Minibinder design against the flagellar secretion chaperone FliS

The starting design was a 93-residue minibinder with two helices joined by a long acidic loop, modelled against the flagellar secretion chaperone FliS. Structures and binding outcomes here are all predictions, with no affinity measurements behind them.

Target sequence: MIPNNPYQTYRNNAILTATKEELTLMLYDGALKFCNQNIKALEDKDFEAAHVLNMRVQDIIQEFQLSLDDQYEISESFVLLYDYLYRRTVEGNIQKDKEIMEEVRGLLKELRDTWKEAMQLAKKRPMAQAIVNE

Starting design: EDEDEDEEDELSRYRRNARDLKQLLKQLKKAIKLLNGADDDEDEEDEEEEEEEDDDDDDDDDDDDDDDGDDSPEKIREALLLIMDFMKAVRPI

Binder helix 1 ran from target Y84 and R87, past F78 and L111, to L121. Helix 2 lay against target Y72, F78, W115 and A118, and the short tail after it reached target K20 and E21. Each round made replacements in the working design, the best one so far.

Round 1. L81I and I83A changed helix 2, where L81 had no steady contact and I83 grazed target A118 and L121. The predicted outcome was essentially no change in affinity, and neither was kept. I81 brushed target I131 and A83 made no lasting contact, suggesting that the original side chains contributed little.

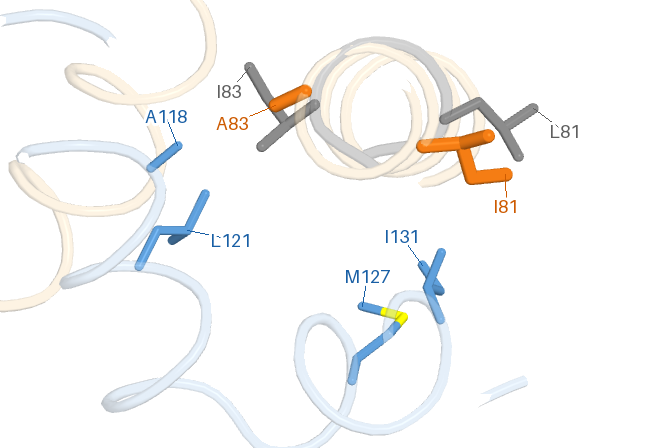
I83A and L81I near target A118, L121 and I131, with old side chains gray, new ones orange and target residues blue. In every panel, a dashed line is a polar contact in that particular model; only those that persist from model to model count as bonds in the text.

Round 2. F86P replaced a helix 2 ring lying against target F78, T114, W115 and A118, while I93L changed a tail residue that skimmed target K20. Modelling suggested poorer binding, and the pair was dropped. No reliable pose emerged. Proline removes the ring and disrupts helices, a plausible cause, though I93L was not tested separately.

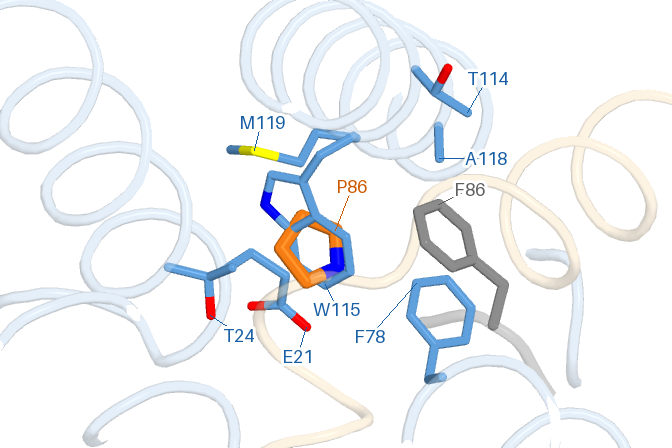
F86P laid onto the earlier design's pose, near target F78, T114, W115 and A118.

Round 3. A18L enlarged a helix 1 residue resting on target Y84. Our model estimated that binding hardly changed, so the working design stood. L18 reached target L107 instead, but binder K22 lost that contact and binder L25 lost target L111, so gains and losses may have cancelled.

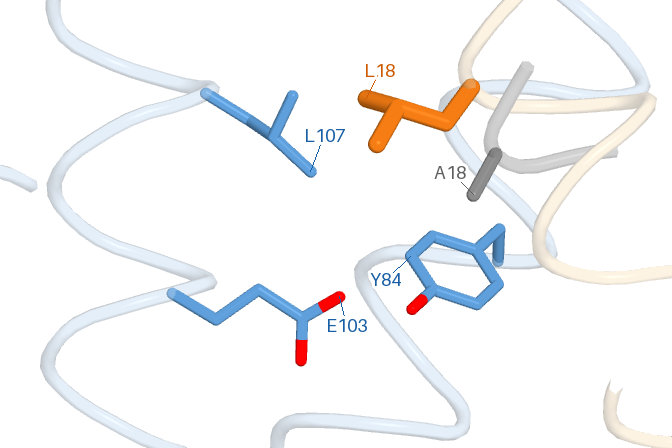
A18L with target Y84, E103 and L107.

Round 4. N17Q was combined with A18L, at neighbouring positions that both touched target Y84. With these in place, predicted binding was stronger, and both were carried forward. Q17 stayed on Y84, while L18 now spanned target Y84 and L107. Since A18L alone had been neutral, the longer glutamine probably mattered, either itself or together with the leucine.

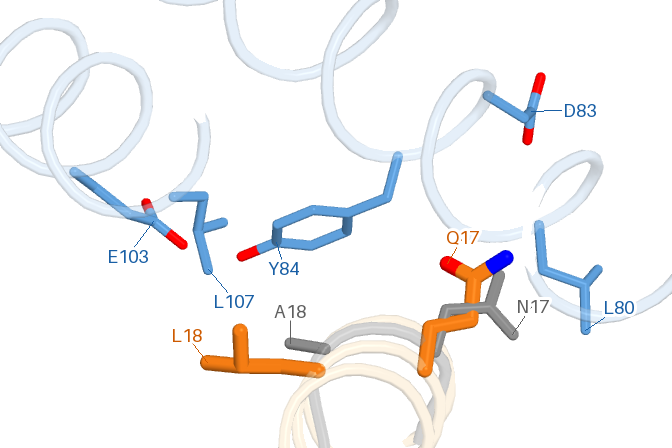
A18L and N17Q with target L80, D83, Y84 and L107.

Round 5. R13N changed a helix 1 residue with no steady contact, and F86I replaced the ring against target F78, T114, W115 and A118. Computed binding deteriorated sharply, and both were discarded. The pose was uncertain. Isoleucine is hydrophobic but shorter and branched, so it may have filled the ring's site poorly; the share of R13N is unknown.

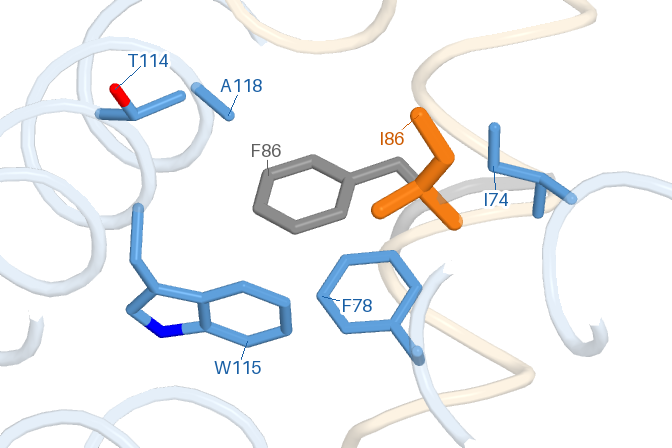
F86I with target F78, T114, W115 and A118.

Round 6. L80W and A89R altered helix 2. Binder L80 had no steady contact, whereas A89 lay against target Y72 and made a backbone-to-backbone hydrogen bond with target D69. The prediction was a large loss of affinity, and neither was kept. No trustworthy pose was found. Arginine may have crowded this close backbone approach, although the tryptophan also added bulk.

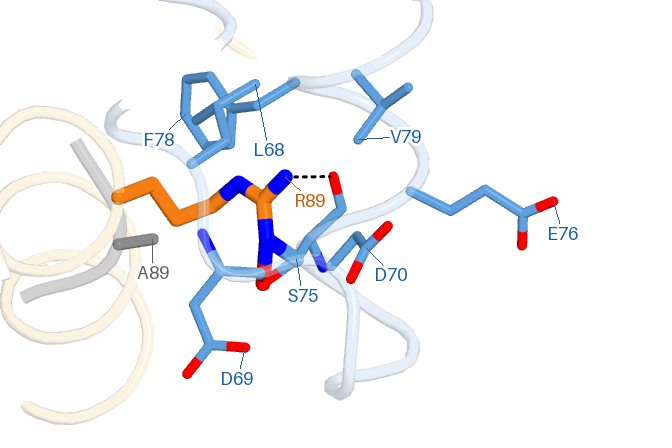
A89R with target L68, D69, S75 and F78.

Round 7. I32V shortened a helix 1 residue touching target E117 and A118. R91G removed a tail side chain that lay against target K20 and W115 and formed a salt bridge with target E21. Modelling pointed to poorer binding, so both were dropped. V32 traded A118 for target L121, and G91 only grazed target K20, T24 and W115. Losing the arginine's packing and charge could explain this, but the valine may have contributed.

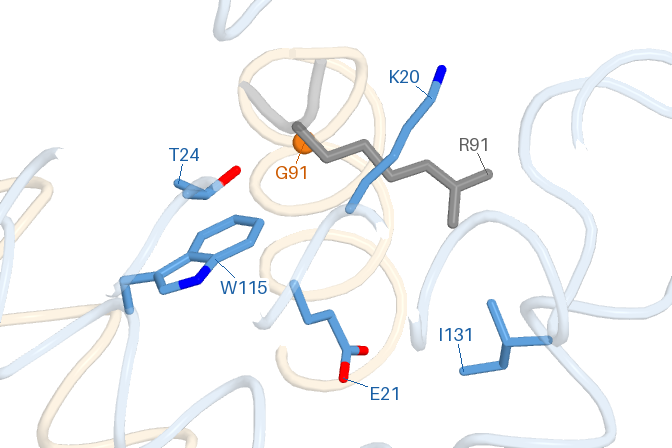
R91G with target K20, E21, T24 and W115.

Round 8. L35M changed a helix 1 residue that touched target L121 and made a backbone hydrogen bond to target R125, while R91A shortened the same tail arginine. Our model estimated diminished binding, and the pair was set aside. M35 kept both contacts, and A91 still touched target K20 and W115 but lacked the E21 salt bridge. Together with round 7, this implicated the arginine without isolating it.

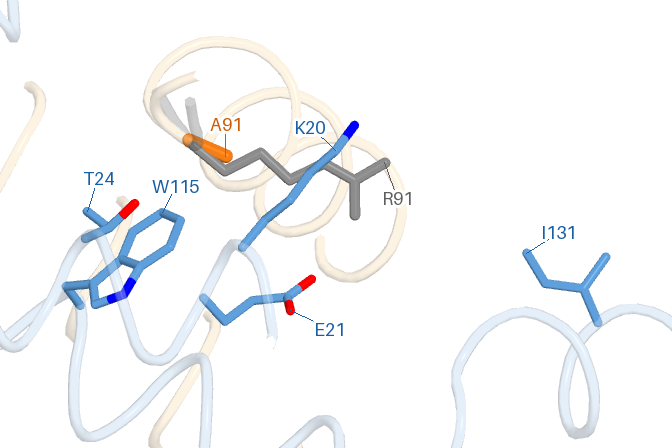
R91A with target K20, E21 and W115.

Round 9. M84A trimmed a helix 2 residue resting on target I131. With alanine in place, predicted binding was stronger, and it joined the working design. A84 still touched I131, so the contacts did not explain the gain. A small, helix-favoring residue may simply sit more easily there than a long, flexible one.

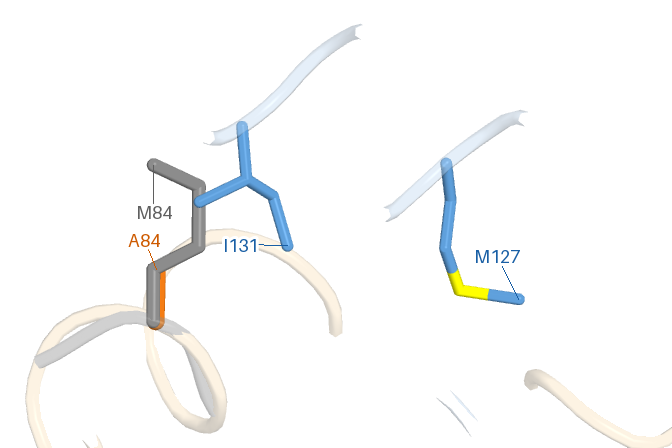
M84A with target M127 and I131.

Round 10. Y14N and L21S made two helix 1 residues smaller and more polar. Y14 had lain against target Y84 and R87, hydrogen bonding to the latter, and L21 had touched target L81. Computed binding improved greatly, and both were carried forward. N14 kept the Y84 contact and the hydrogen bond, S21 still touched L81, and binder Q17 gained hydrogen bonds to target D83 and the target L80 backbone. Less bulk may have let the helix settle, though neither replacement can be credited alone.

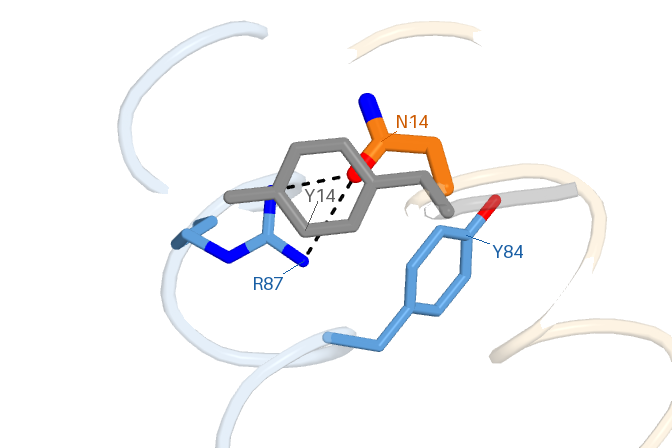
Y14N with target Y84 and R87.

Round 11. N14I replaced the asparagine that touched target Y84 and hydrogen bonded to target R87. The predicted outcome was a large loss of affinity, so N14 stayed. I14 still touched Y84 but lost the hydrogen bond, and binder Q17 lost its bonds to target R87 and the target L80 backbone. Position 14 apparently supported a polar network that isoleucine could not join.

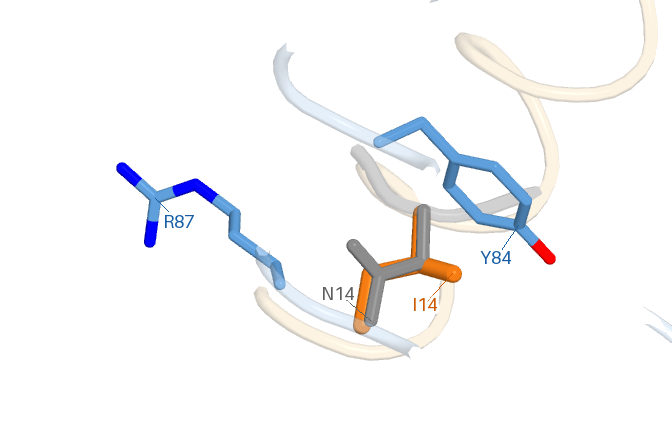
N14I with target Y84 and R87.

Round 12. L82Y enlarged a helix 2 residue that brushed target I74, and F86E replaced the ring beside target F78 and W115. Modelling suggested much poorer binding, and both were discarded. No dependable pose remained. Placing a negative charge in a largely hydrophobic site was probably costly, although the tyrosine could also have interfered.

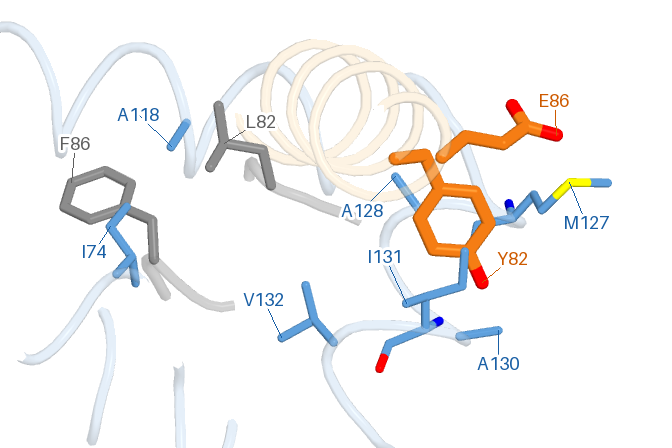
F86E and L82Y laid onto the earlier design's pose, near target I74, A118, I131 and V132.

Round 13. I83Y changed the helix 2 residue grazing target A118 and L121, and P92Y changed a tail residue on target T24. Our model estimated about the same binding, and neither was kept. Y83 touched target A118, L121, A128 and V132 and hydrogen bonded to the backbone of target A118 and A122, while Y92 reached target S67. Binder L18, L28 and M87 each lost a contact, perhaps offsetting these additions.

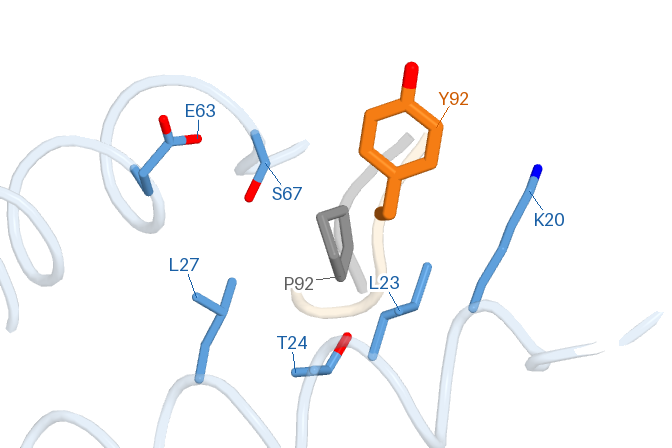
P92Y with target T24, L27, E63 and S67.

Round 14. F86W, on its own, enlarged the ring against target F78, T114, W115 and A118. With tryptophan in place, predicted binding was weaker, so F86 stayed. W86 kept all but A118, yet binder L28 lost target I74 and T114, and binder V90 lost target F78. The larger ring seemed to displace its neighbours, suggesting a site sized for phenylalanine.

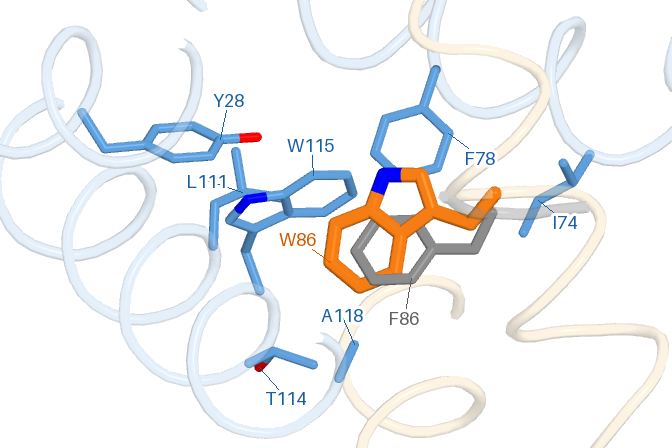
F86W with target F78, T114, W115 and A118.

Round 15. D2I and E3L replaced two acidic residues at the start of helix 1, neither in steady contact with the target. Computed binding held steady, and the working design stood. The new side chains also stayed clear of the target, which probably explains their lack of effect.

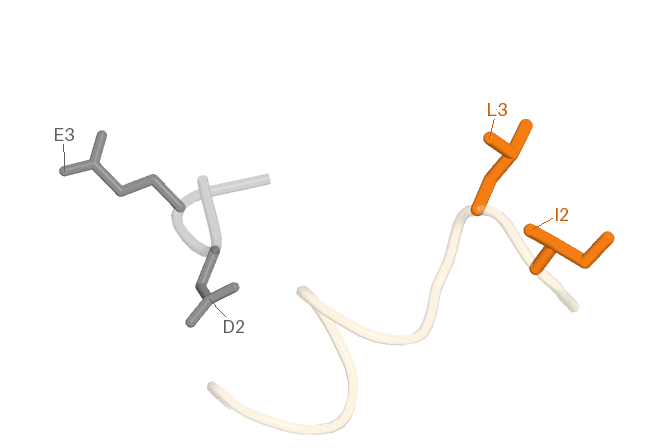
D2I and E3L, with the old binder laid onto the new pose and no target residue close enough to draw.

Round 16. L24N and L35W altered helix 1. L24 had lain against target I74, S77 and F78, and L35 against target L121, with a backbone hydrogen bond to target R125. The prediction was a large loss of affinity, and both were dropped. The binder could not be placed reliably. Either a polar amide on a hydrophobic patch or a bulky ring beside L121 could have been responsible.

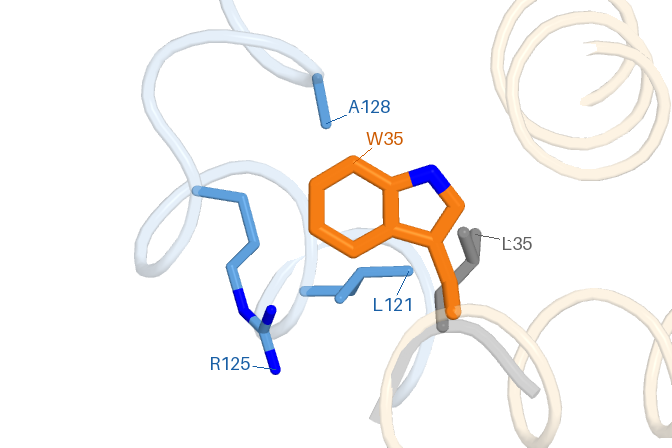
L35W with target L121, R125 and A128.

Round 17. D2I was tried alone, at a position with no steady target contact. Modelling suggested essentially unchanged binding, and it was not kept. I2 found no partner, consistent with this end of the helix lying outside the interface.

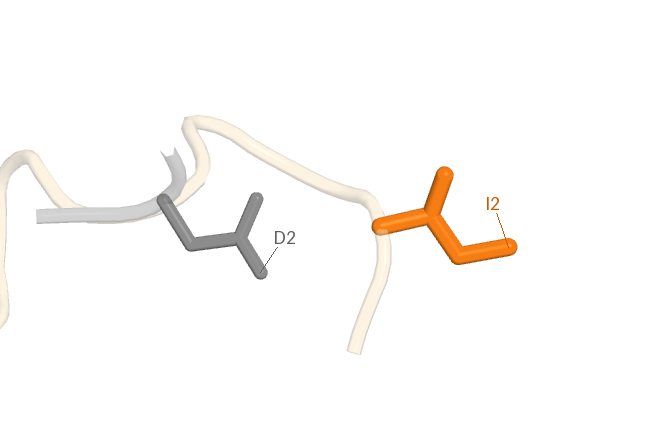
D2I, with the old binder laid onto the new pose and no target residue close enough to draw.

Round 18. I32M changed the helix 1 residue on target E117 and A118. M87H replaced a helix 2 residue touching target E21, W115, A118, M119, A122 and V132. Our model estimated greatly diminished binding, and both were discarded. M32 added target T114, whereas H87 hydrogen bonded to the A118 backbone but lost E21, M119 and A122. A rigid, polar ring probably filled this site less well than methionine, though its effect was not isolated.

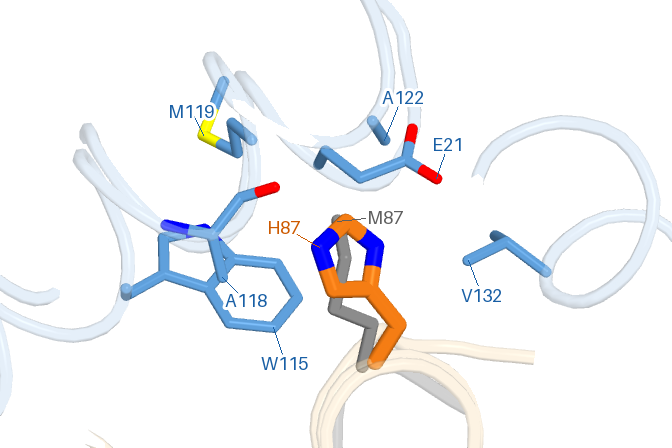
M87H with target W115, A118, M119, A122 and V132.

Round 19. L18I and K22R changed two helix 1 residues touching target L107, with L18 also on target Y84. With both in place, predicted binding was weaker, and neither was kept. I18 retained only Y84 and R22 had no steady contact, so leaving L107 uncovered was the likely cost.

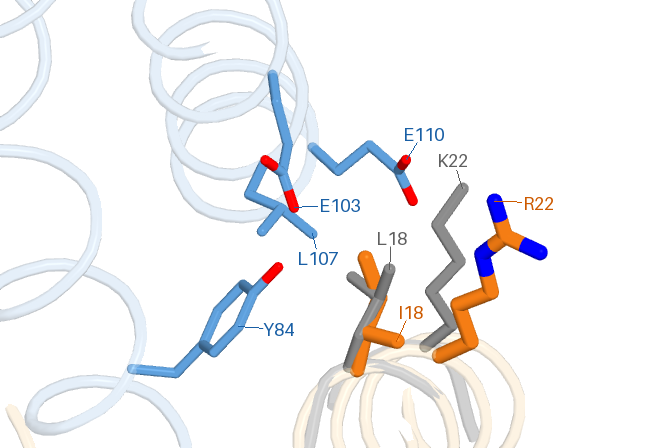
L18I and K22R with target Y84, E103, L107 and E110.

The best design overall came from round 10 and carried Y14N, N17Q, A18L, L21S and M84A. It was predicted to bind far better than the start, with a confidently modelled interface.

Final design: EDEDEDEEDELSRNRRQLRDSKQLLKQLKKAIKLLNGADDDEDEEDEEEEEEEDDDDDDDDDDDDDDDGDDSPEKIREALLLIADFMKAVRPI

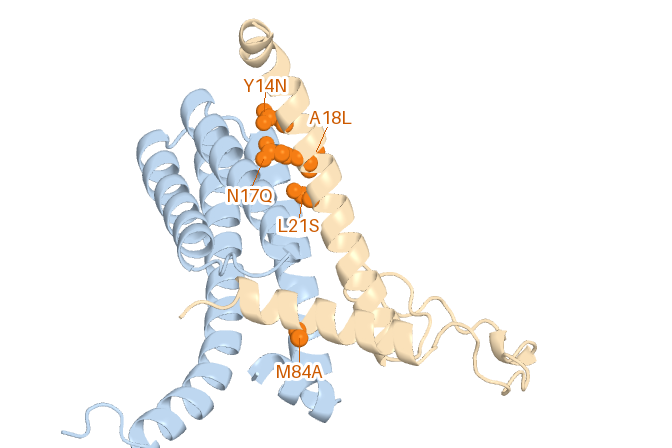
The final complex, with the target pale blue, the binder pale orange and side chains that differ from the start as orange spheres.

The predictions favored a closely fitted hydrophobic core: binder F86 against target F78, T114, W115 and A118, with flexible M87 reaching target M119 and A122. Binder L24, L25, L28, I32, L35 and V90 extended this surface, though none was varied alone. Near target D83, Y84 and R87, they favored hydrogen-bonding amides at binder 14 and 17, with leucine at 18 and lysine at 22 covering target L107. Small residues suited 84 and, less certainly, 21 and 89, while arginine appeared preferable at 91.

The predictions argued most directly against isoleucine at 14 and tryptophan at 86. Paired replacements also cautioned against proline, isoleucine or glutamate at 86, histidine at 87, asparagine at 24, and bulk at 35, 80 or 89. Hydrophobic residues at 2 and 3, or tyrosines at 83 and 92, brought no predicted benefit.